User: Which surface of the TIFA inhibitor from Latimeria chalumnae does this 94-residue minibinder cover?

Target: MEEQVSVLNISLHHPEQERNGVFSEVPAQLQQDLSPIVFGRGADCTVRLQHQQVSRRHLQLEPYLEKGDLHLRFSLKNLSRKSSMTVNGTQLWYLHQVPLSGATRVLLEPGIHMLINLEPGISSKELTCRFHLSQSPLITWLKPEESKD

Starting binder: SEEEEKKAVDAILEKLDDDIIKKVKEKSNFSEEEEEEAVRIVKEELRDRIRKAYEKIGNPEELYSKAKDQLLLFVLFRYAKDYIEKKREEEENQ

This is the structural model for those sequences.
């Protein structure tokens, strides 16, 4: 029996995170009703990133369904007009989006590293987002071939 | 067969009627006509998805379990809501 993805594990890192407070308003966990999760500096974002160079609405993580499928998938969308962003090493331009297909590594200006893992969960009613502040960049933590077993 | 598939899909949707109606009512400020349209859209989308999954799984009980997932129903409702709100905006711009 295939299980629905209902947990997002999101690791965040910035080289100066202890001094600049960029993640000071990031909760340890959120329960979410599958509305888009918006990251940004703005007060109306789901997750606020406290840094002058972060756009008010910067990055969106959204559940969606492929045609003819009952299984939820997730996509990332760049909402920042002025900032560059890479997803698994590939450039993601303003208003473009890319599906998540496993461990997903995002690099945002101004030096924010994000690692997103999709997991099945216990709850079938809400999406659980768990946030972890990493002490190191995440680029080598979860190689896809090493984590499949 | 196609007839066994149709019967299984119809039975699953019948079991989900109340869940779909409840989701639409608790998540919208729609008029009665808009609620009926939202329910219709959700049911049509769900029917197509269940039918396609039936070709792969072939087990009605497993399909029902997957189809009654509240996360899934919420996403389908959001699609219906977006469609209805877009329709309102087009009418207002005329």
């Amino acid at each position: 029996m295939e299980e629905q993805v209902s947990v997002l594990n999101i690791s965040l890192h910035h080289p100066e995170q202890e001094r600049n407070g960029v993640f000071s308003e990031v909760p340890a966990q959120l329960q979410q009703d599958l509305s888009p999760i918006v990251f940004g500096r703005g007060a109306d974002c789901t997750v606020r990133l406290q840094h002058q160079q972060v756009s008010r609405r910067h990055l969106q993580l959204e559940p969606y369904l492929e045609k003819g499928d009952l299984h939820l998938r997730f996509s990332l969308k760049n909402l920042s007009r002025k900032s560059s962003m890479t997803v698994n090493g590939t450039q993601l331009w303003y208003l473009h989006q890319v599906p998540l297909s496993g461990a997903t590594r995002v690099l945002l200006e101004p030096g924010i590293h994000m690692l997103i893992n999709l997991e099945p969960g216990i709850s079938s009613k809400e999406l659980t987002c768990r946030f972890h502040l990493s002490q190191s960049p995440l680029i080598t933590w979860l190689k896809p071939e090493e984590s499949k077993d | 067969s196609e007839e066994e598939e149709k019967k299984a899909v119809d039975a699953i949707l019948e079991k989900l009627d109340d869940d779909i109606i409840k989701k639409v009512k608790e998540k919208s400020n729609f008029s009665e006509e808009e609620e009926e349209e939202a329910v219709r859209i959700v049911k049509e989308e769900l029917r197509d998805r269940i039918r396609k999954a039936y070709e792969k799984i072939g087990n009605p009980e497993e399909l029902y379990s997957k189809a009654k997932d509240q996360l899934l129903l919420f996403v389908l409702f959001r699609y219906a809501k977006d469609y209805i709100e877009k329709k309102r905006e087009e009418e207002e711009n005329q």

Expert: Mostly loops: the target's stretch from Glu62 to Leu72, plus patches around Leu34 and Lys125. The binder meets them mainly with its second and fourth helices. All structures and outcomes here come from computation, not measurement.

User: Is complex formation favoured or disfavoured by Arg78→Asn in the binder?

Expert: Disfavoured, by prediction. Arg78, in helix 4, forms a salt bridge with target Glu62 and hydrogen-bonds to the backbone of target Leu34 and Pro63. Short, neutral asparagine probably cannot do the same, and the mutant has no reliable placement.

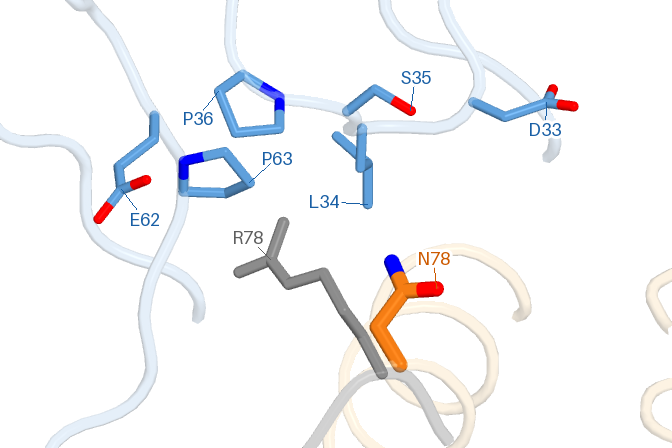
Arg78→Asn near target Leu34, Glu62 and Pro63, with the old side chain gray, the new one orange and target residues blue. Here and below, any dashes link polar atoms that lie close in one sampled model; some don't hold up in repeat predictions, and the text doesn't count them.

User: Thinking about Leu72→Tyr for the binder. Worth it?

Expert: Probably not; binding is predicted to fall. This helix 4 leucine rests against target Leu65 and Leu70. The mutant's position is uncertain, but a larger, polar-tipped ring may fit that hydrophobic spot poorly.

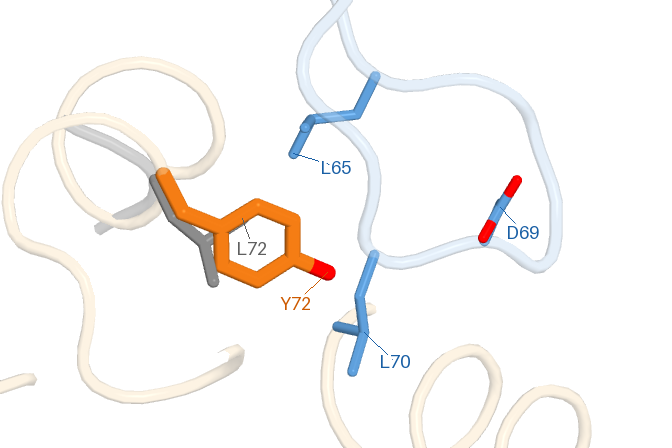
Leu72→Tyr beside target Leu65 and Leu70.

User: Does Arg49→Tyr show enhanced affinity over the parent sequence?

Expert: No, predicted affinity is comparable, so arginine stays. From helix 2, it touches target Leu65 and Gly68 through Leu70 and makes backbone hydrogen bonds. Tyrosine lies along target Leu65 through Lys67 and bonds to the Leu65 backbone, apparently an even trade.

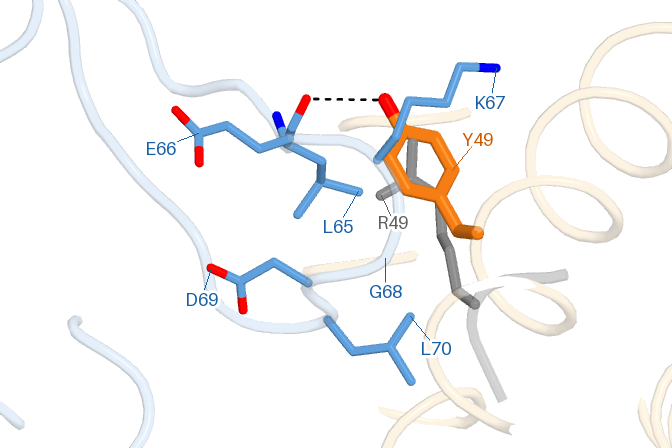
Arg49→Tyr along the target loop from Leu65 to Leu70.

User: What's the verdict on Glu45→Ala, Leu71→Ile and Tyr79→Phe together?

Expert: Unfavourable, with far weaker predicted binding. In helix 4, Leu71 contacts target Leu34 and Ser124 through Glu126, while Tyr79 hydrogen-bonds to the target's Leu65 backbone. Glu45 has no lasting contact. Altered branching or the missing hydroxyl could matter, but no dependable complex emerges and the replacements cannot be separated.

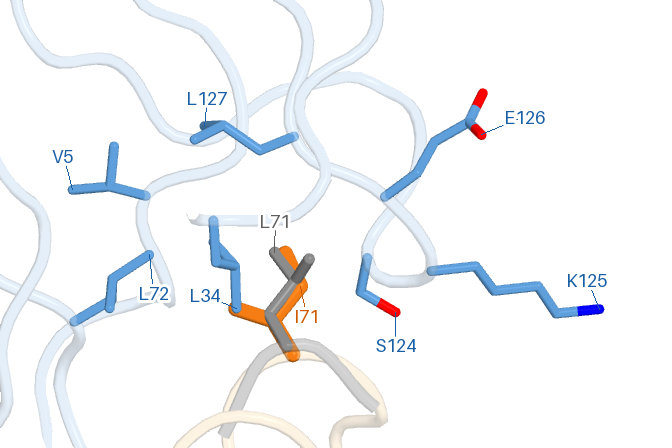
Leu71→Ile near target Leu34 and Ser124 through Glu126.

User: What verdict would you give Val75→Leu?

Expert: Favourable; modelled binding goes up, and this becomes the parent sequence. Valine, in helix 4, sits against target Leu34, Leu65 and Leu72. Leucine keeps those and reaches target Tyr64, probably filling the hydrophobic patch better. Binder Asp69 also gains a hydrogen bond to target Gln4.

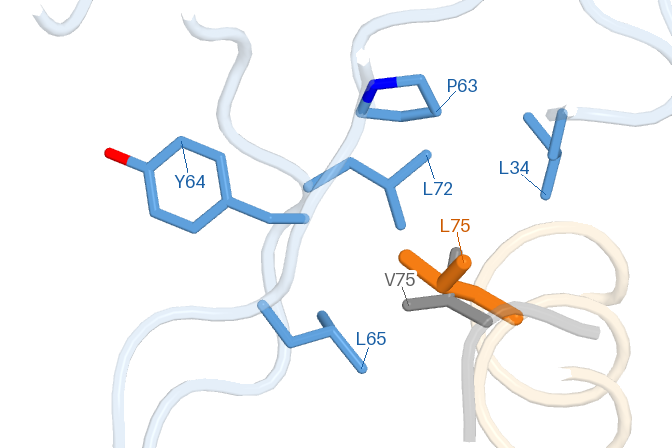
Val75→Leu among target Leu34, Tyr64, Leu65 and Leu72.

User: Is complex formation favoured or disfavoured by Leu63→Ser?

Expert: Disfavoured, in the prediction. Leu63, in helix 3, only grazes target Leu70, and serine makes no persistent contact. So small a difference explains little; leucine may instead support the binder's fold.

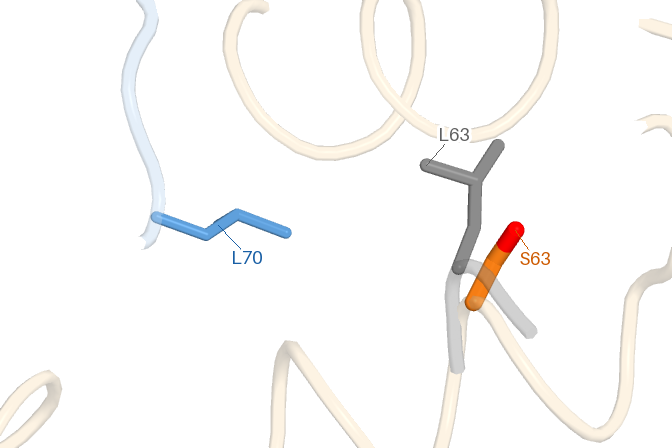
Leu63→Ser near target Leu70.

User: Thinking about Asp69→Thr, Leu71→Ala and Arg78→Lys. Worth it?

Expert: Probably not; binding is predicted to fall sharply. The binder's loop residue Asp69 bonds to target Gln4, Leu71 nestles among target Gln4, Ser6, Leu34 and Lys125, and Arg78 bonds to the target's Leu34 backbone. The mutant cannot be placed confidently, and any of these replacements could be responsible.

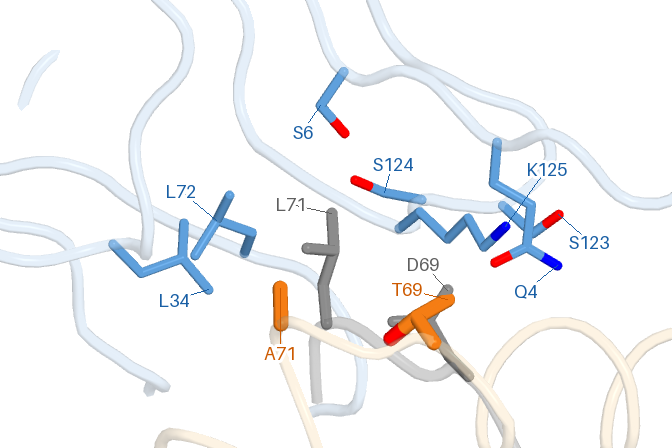
Leu71→Ala and Asp69→Thr near target Gln4, Ser6, Leu34 and Lys125.

User: Does Arg49→Gln show enhanced affinity over the parent sequence?

Expert: Yes, predicted affinity is enhanced, and glutamine is carried forward. It keeps contact with target Leu65 and bonds to the target backbone at Gly68 instead of Glu66 and Asp69. Binder Lys56 gains a salt bridge to target Asp69. Since tyrosine also removes the charge without helping, glutamine's smaller size may be what suits this loop.

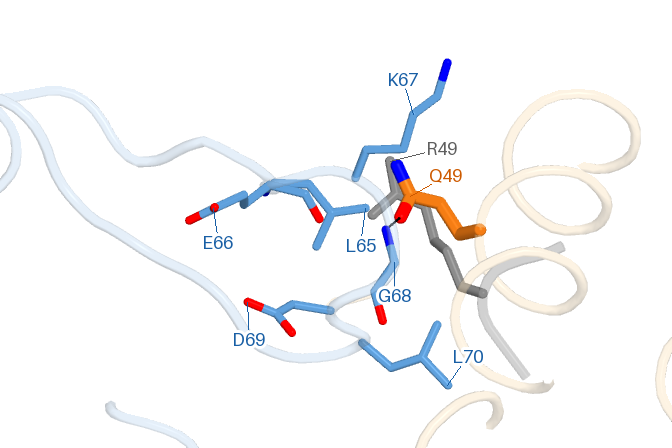
Arg49→Gln beside target Leu65 through Leu70.

User: What's the verdict on Ala53→Ile, Ala67→Ser and Gln70→Asn?

Expert: Unfavourable, with much weaker computed binding. Ile53, in helix 2, adds target Asp69 to alanine's contacts with Gly68 and Leu70. Binder position 67 still just brushes target Leu70, while the shorter Asn70 nearly loses target Lys125. Binder Lys56's salt bridge disappears. Crowding of the loop is plausible, though no single cause is isolated.

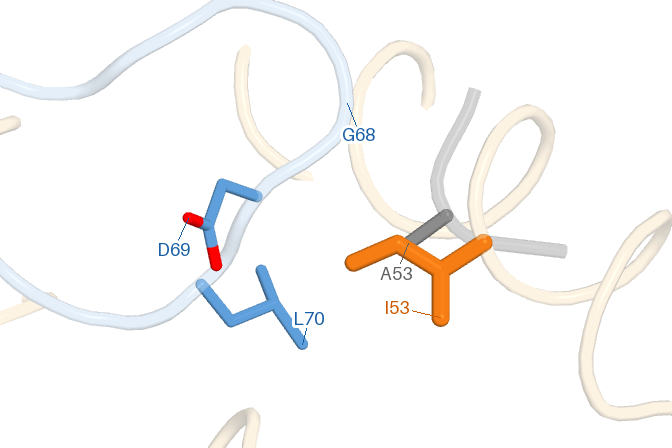
Ala53→Ile against target Gly68, Asp69 and Leu70.

User: What verdict would you give Lys52→Arg, Leu76→Ala and Arg78→Phe?

Expert: Unfavourable; predicted binding drops steeply. In the parent sequence, Lys52 lies against the like-charged target Lys67, Leu76 skims target Leu65, and Arg78 meets target Asp33 and Leu34. The mutant has no trustworthy arrangement. Its decline matches the other losses of Arg78, without proving that cause.

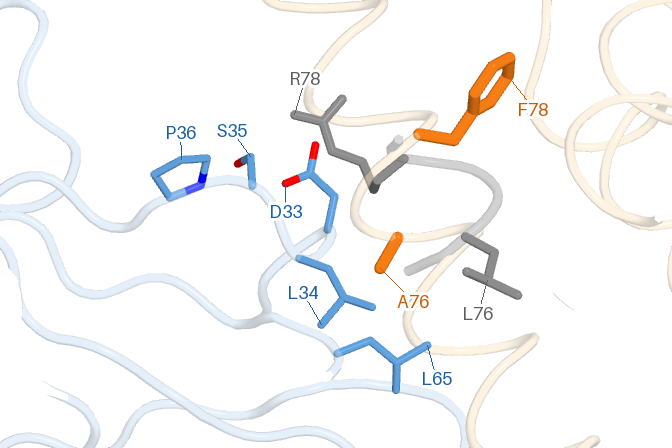
Arg78→Phe and Leu76→Ala, overlaid on the parent sequence's pose, near target Asp33, Leu34 and Leu65.

User: Is complex formation favoured or disfavoured by Leu75→Phe?

Expert: Disfavoured, as modelled. Phenylalanine touches the same target residues as leucine: Leu34, Pro63, Tyr64, Leu65 and Leu72. However, binder Asp69 loses its hydrogen bond to target Gln4, and binder Leu71 loses target Leu72. With these neighbours, the ring may shift how the binder sits.

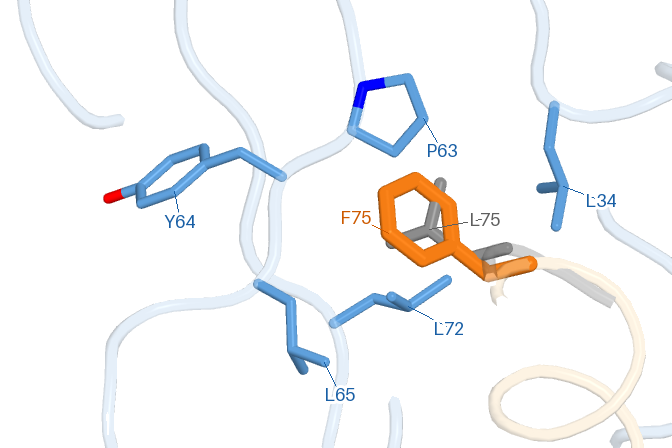
Leu75→Phe among target Leu34, Pro63, Tyr64, Leu65 and Leu72.

User: Thinking about Ala53→His, Gln70→Tyr and Leu71→Glu. Worth it?

Expert: Probably not; a large loss of binding is expected. Ala53 fits against target Gly68 and Leu70, Gln70 against target Lys125, and Leu71 into a site including target Leu72 and Glu126. Added bulk or a negative charge beside Glu126 could hurt, but there is no credible mutant complex to show which.

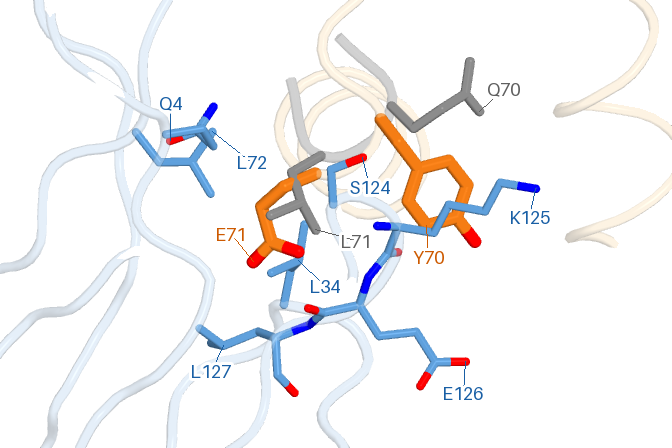
Leu71→Glu and Gln70→Tyr, overlaid on the parent sequence's pose, near target Gln4, Lys125 and Glu126.

User: Does the mutant with Asp69→Asn, Phe74→Leu and Leu75→Phe show enhanced affinity?

Expert: Yes, enhanced by prediction, and all three enter the parent sequence. Asn69 keeps the bond to target Gln4 and adds one to the target's Leu70 backbone; unlike aspartate, its side chain can donate hydrogen bonds. Leu74 still covers target Asp33 and Leu34, and Phe75 stays on the hydrophobic patch. Because Phe75 alone hurts, one or both partners apparently accommodate or outweigh it.

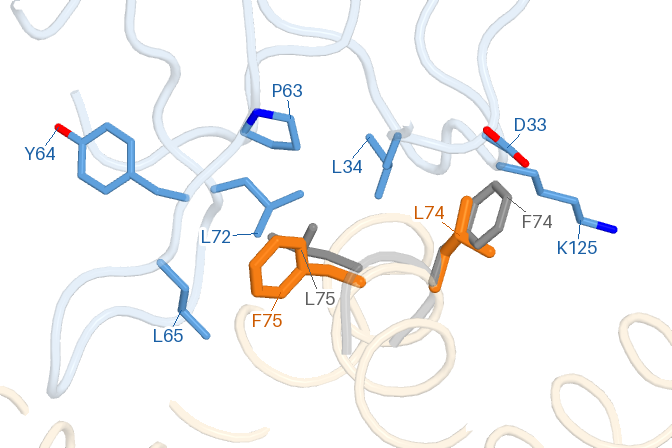
Leu75→Phe and Phe74→Leu near target Asp33, Leu34, Tyr64 and Leu65.

User: What's the verdict on Leu74→His?

Expert: Unfavourable, with weaker predicted binding. On helix 4, histidine keeps target Leu34 and exchanges packing against target Asp33 for a backbone hydrogen bond, while binder Arg78 loses a bond to target Ser35. A nonpolar side chain seems better suited here.

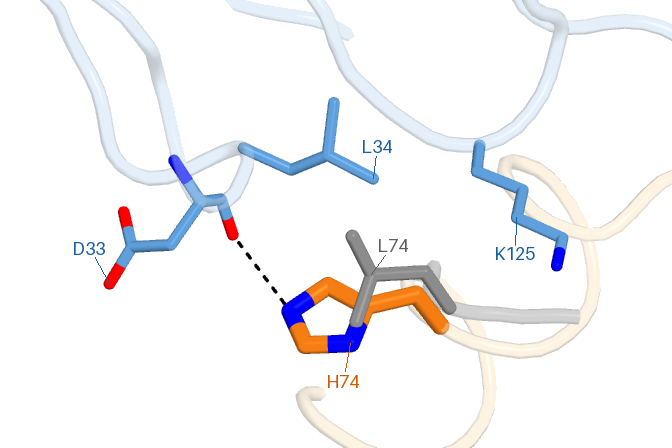
Leu74→His beside target Asp33 and Leu34.

User: What verdict would you give Ile41→Leu?

Expert: Unfavourable; computed binding goes down. Neither side chain at this helix 2 position touches the target consistently, and the contact shifts elsewhere offer no clear explanation.

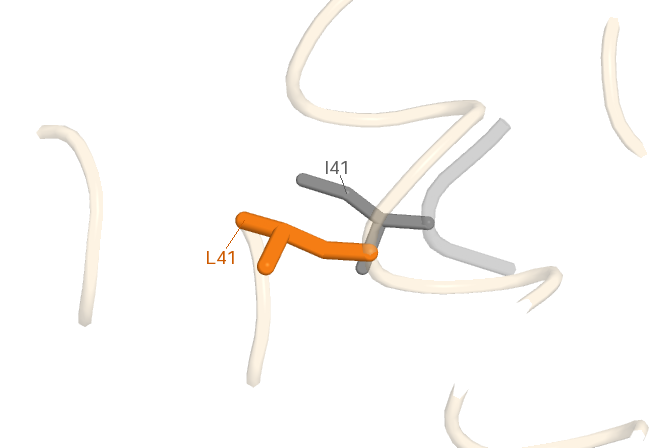
Ile41→Leu, with no target residue near enough to draw.

User: Is complex formation favoured or disfavoured by Glu35→Ile, Lys52→Leu and Tyr79→Arg?

Expert: Favoured, by prediction, and all three are kept. Leu52, in helix 2, retains contact with target Lys67 and Gly68 without lysine's positive charge, and binder Gln49 gains a bond to the target's Glu66 backbone. Binder positions 35 and 79 have no stable contact before or after. Relieved repulsion is plausible, but the credit belongs to the set.

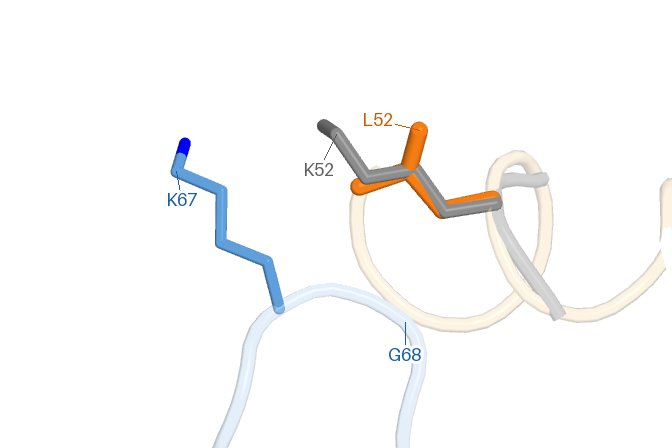
Lys52→Leu beside target Lys67 and Gly68.

User: Which design is best overall?

Expert: That mutant, predicted to bind far better than the start. It carries Glu35→Ile, Arg49→Gln, Lys52→Leu, Asp69→Asn, Phe74→Leu, Val75→Phe and Tyr79→Arg.

Final binder: SEEEEKKAVDAILEKLDDDIIKKVKEKSNFSEEEIEEAVRIVKEELRDQIRLAYEKIGNPEELYSKAKNQLLLLFLFRRAKDYIEKKREEEENQ

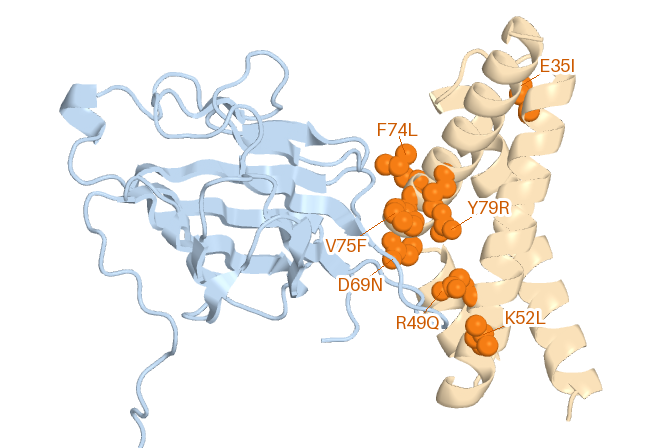
The whole final complex, with the target pale blue, the binder pale orange and side chains that differ from the start as orange spheres.

User: What does this target want from a binder?

Expert: The predictions favour a hydrophobic face on helix 4: Leu71 against target Gln4, Ser6 and Glu126, Leu72 against target Leu65 and Leu70, and Leu74 against target Leu34. Binder position 75 prefers leucine to valine, with phenylalanine succeeding only alongside Asn69 and Leu74.

Around that face, they favour binder Gln49, Asn69 and Arg78 hydrogen-bonding to the target backbone, and perhaps an uncharged residue 52 beside target Lys67.

They disfavour binder Tyr72, His74 and Asn78, and also Ser63 and Leu41, despite little target contact there. Replacing Leu71 or Gln70, or enlarging Ala53, looks risky too, though that evidence comes only from combined replacements.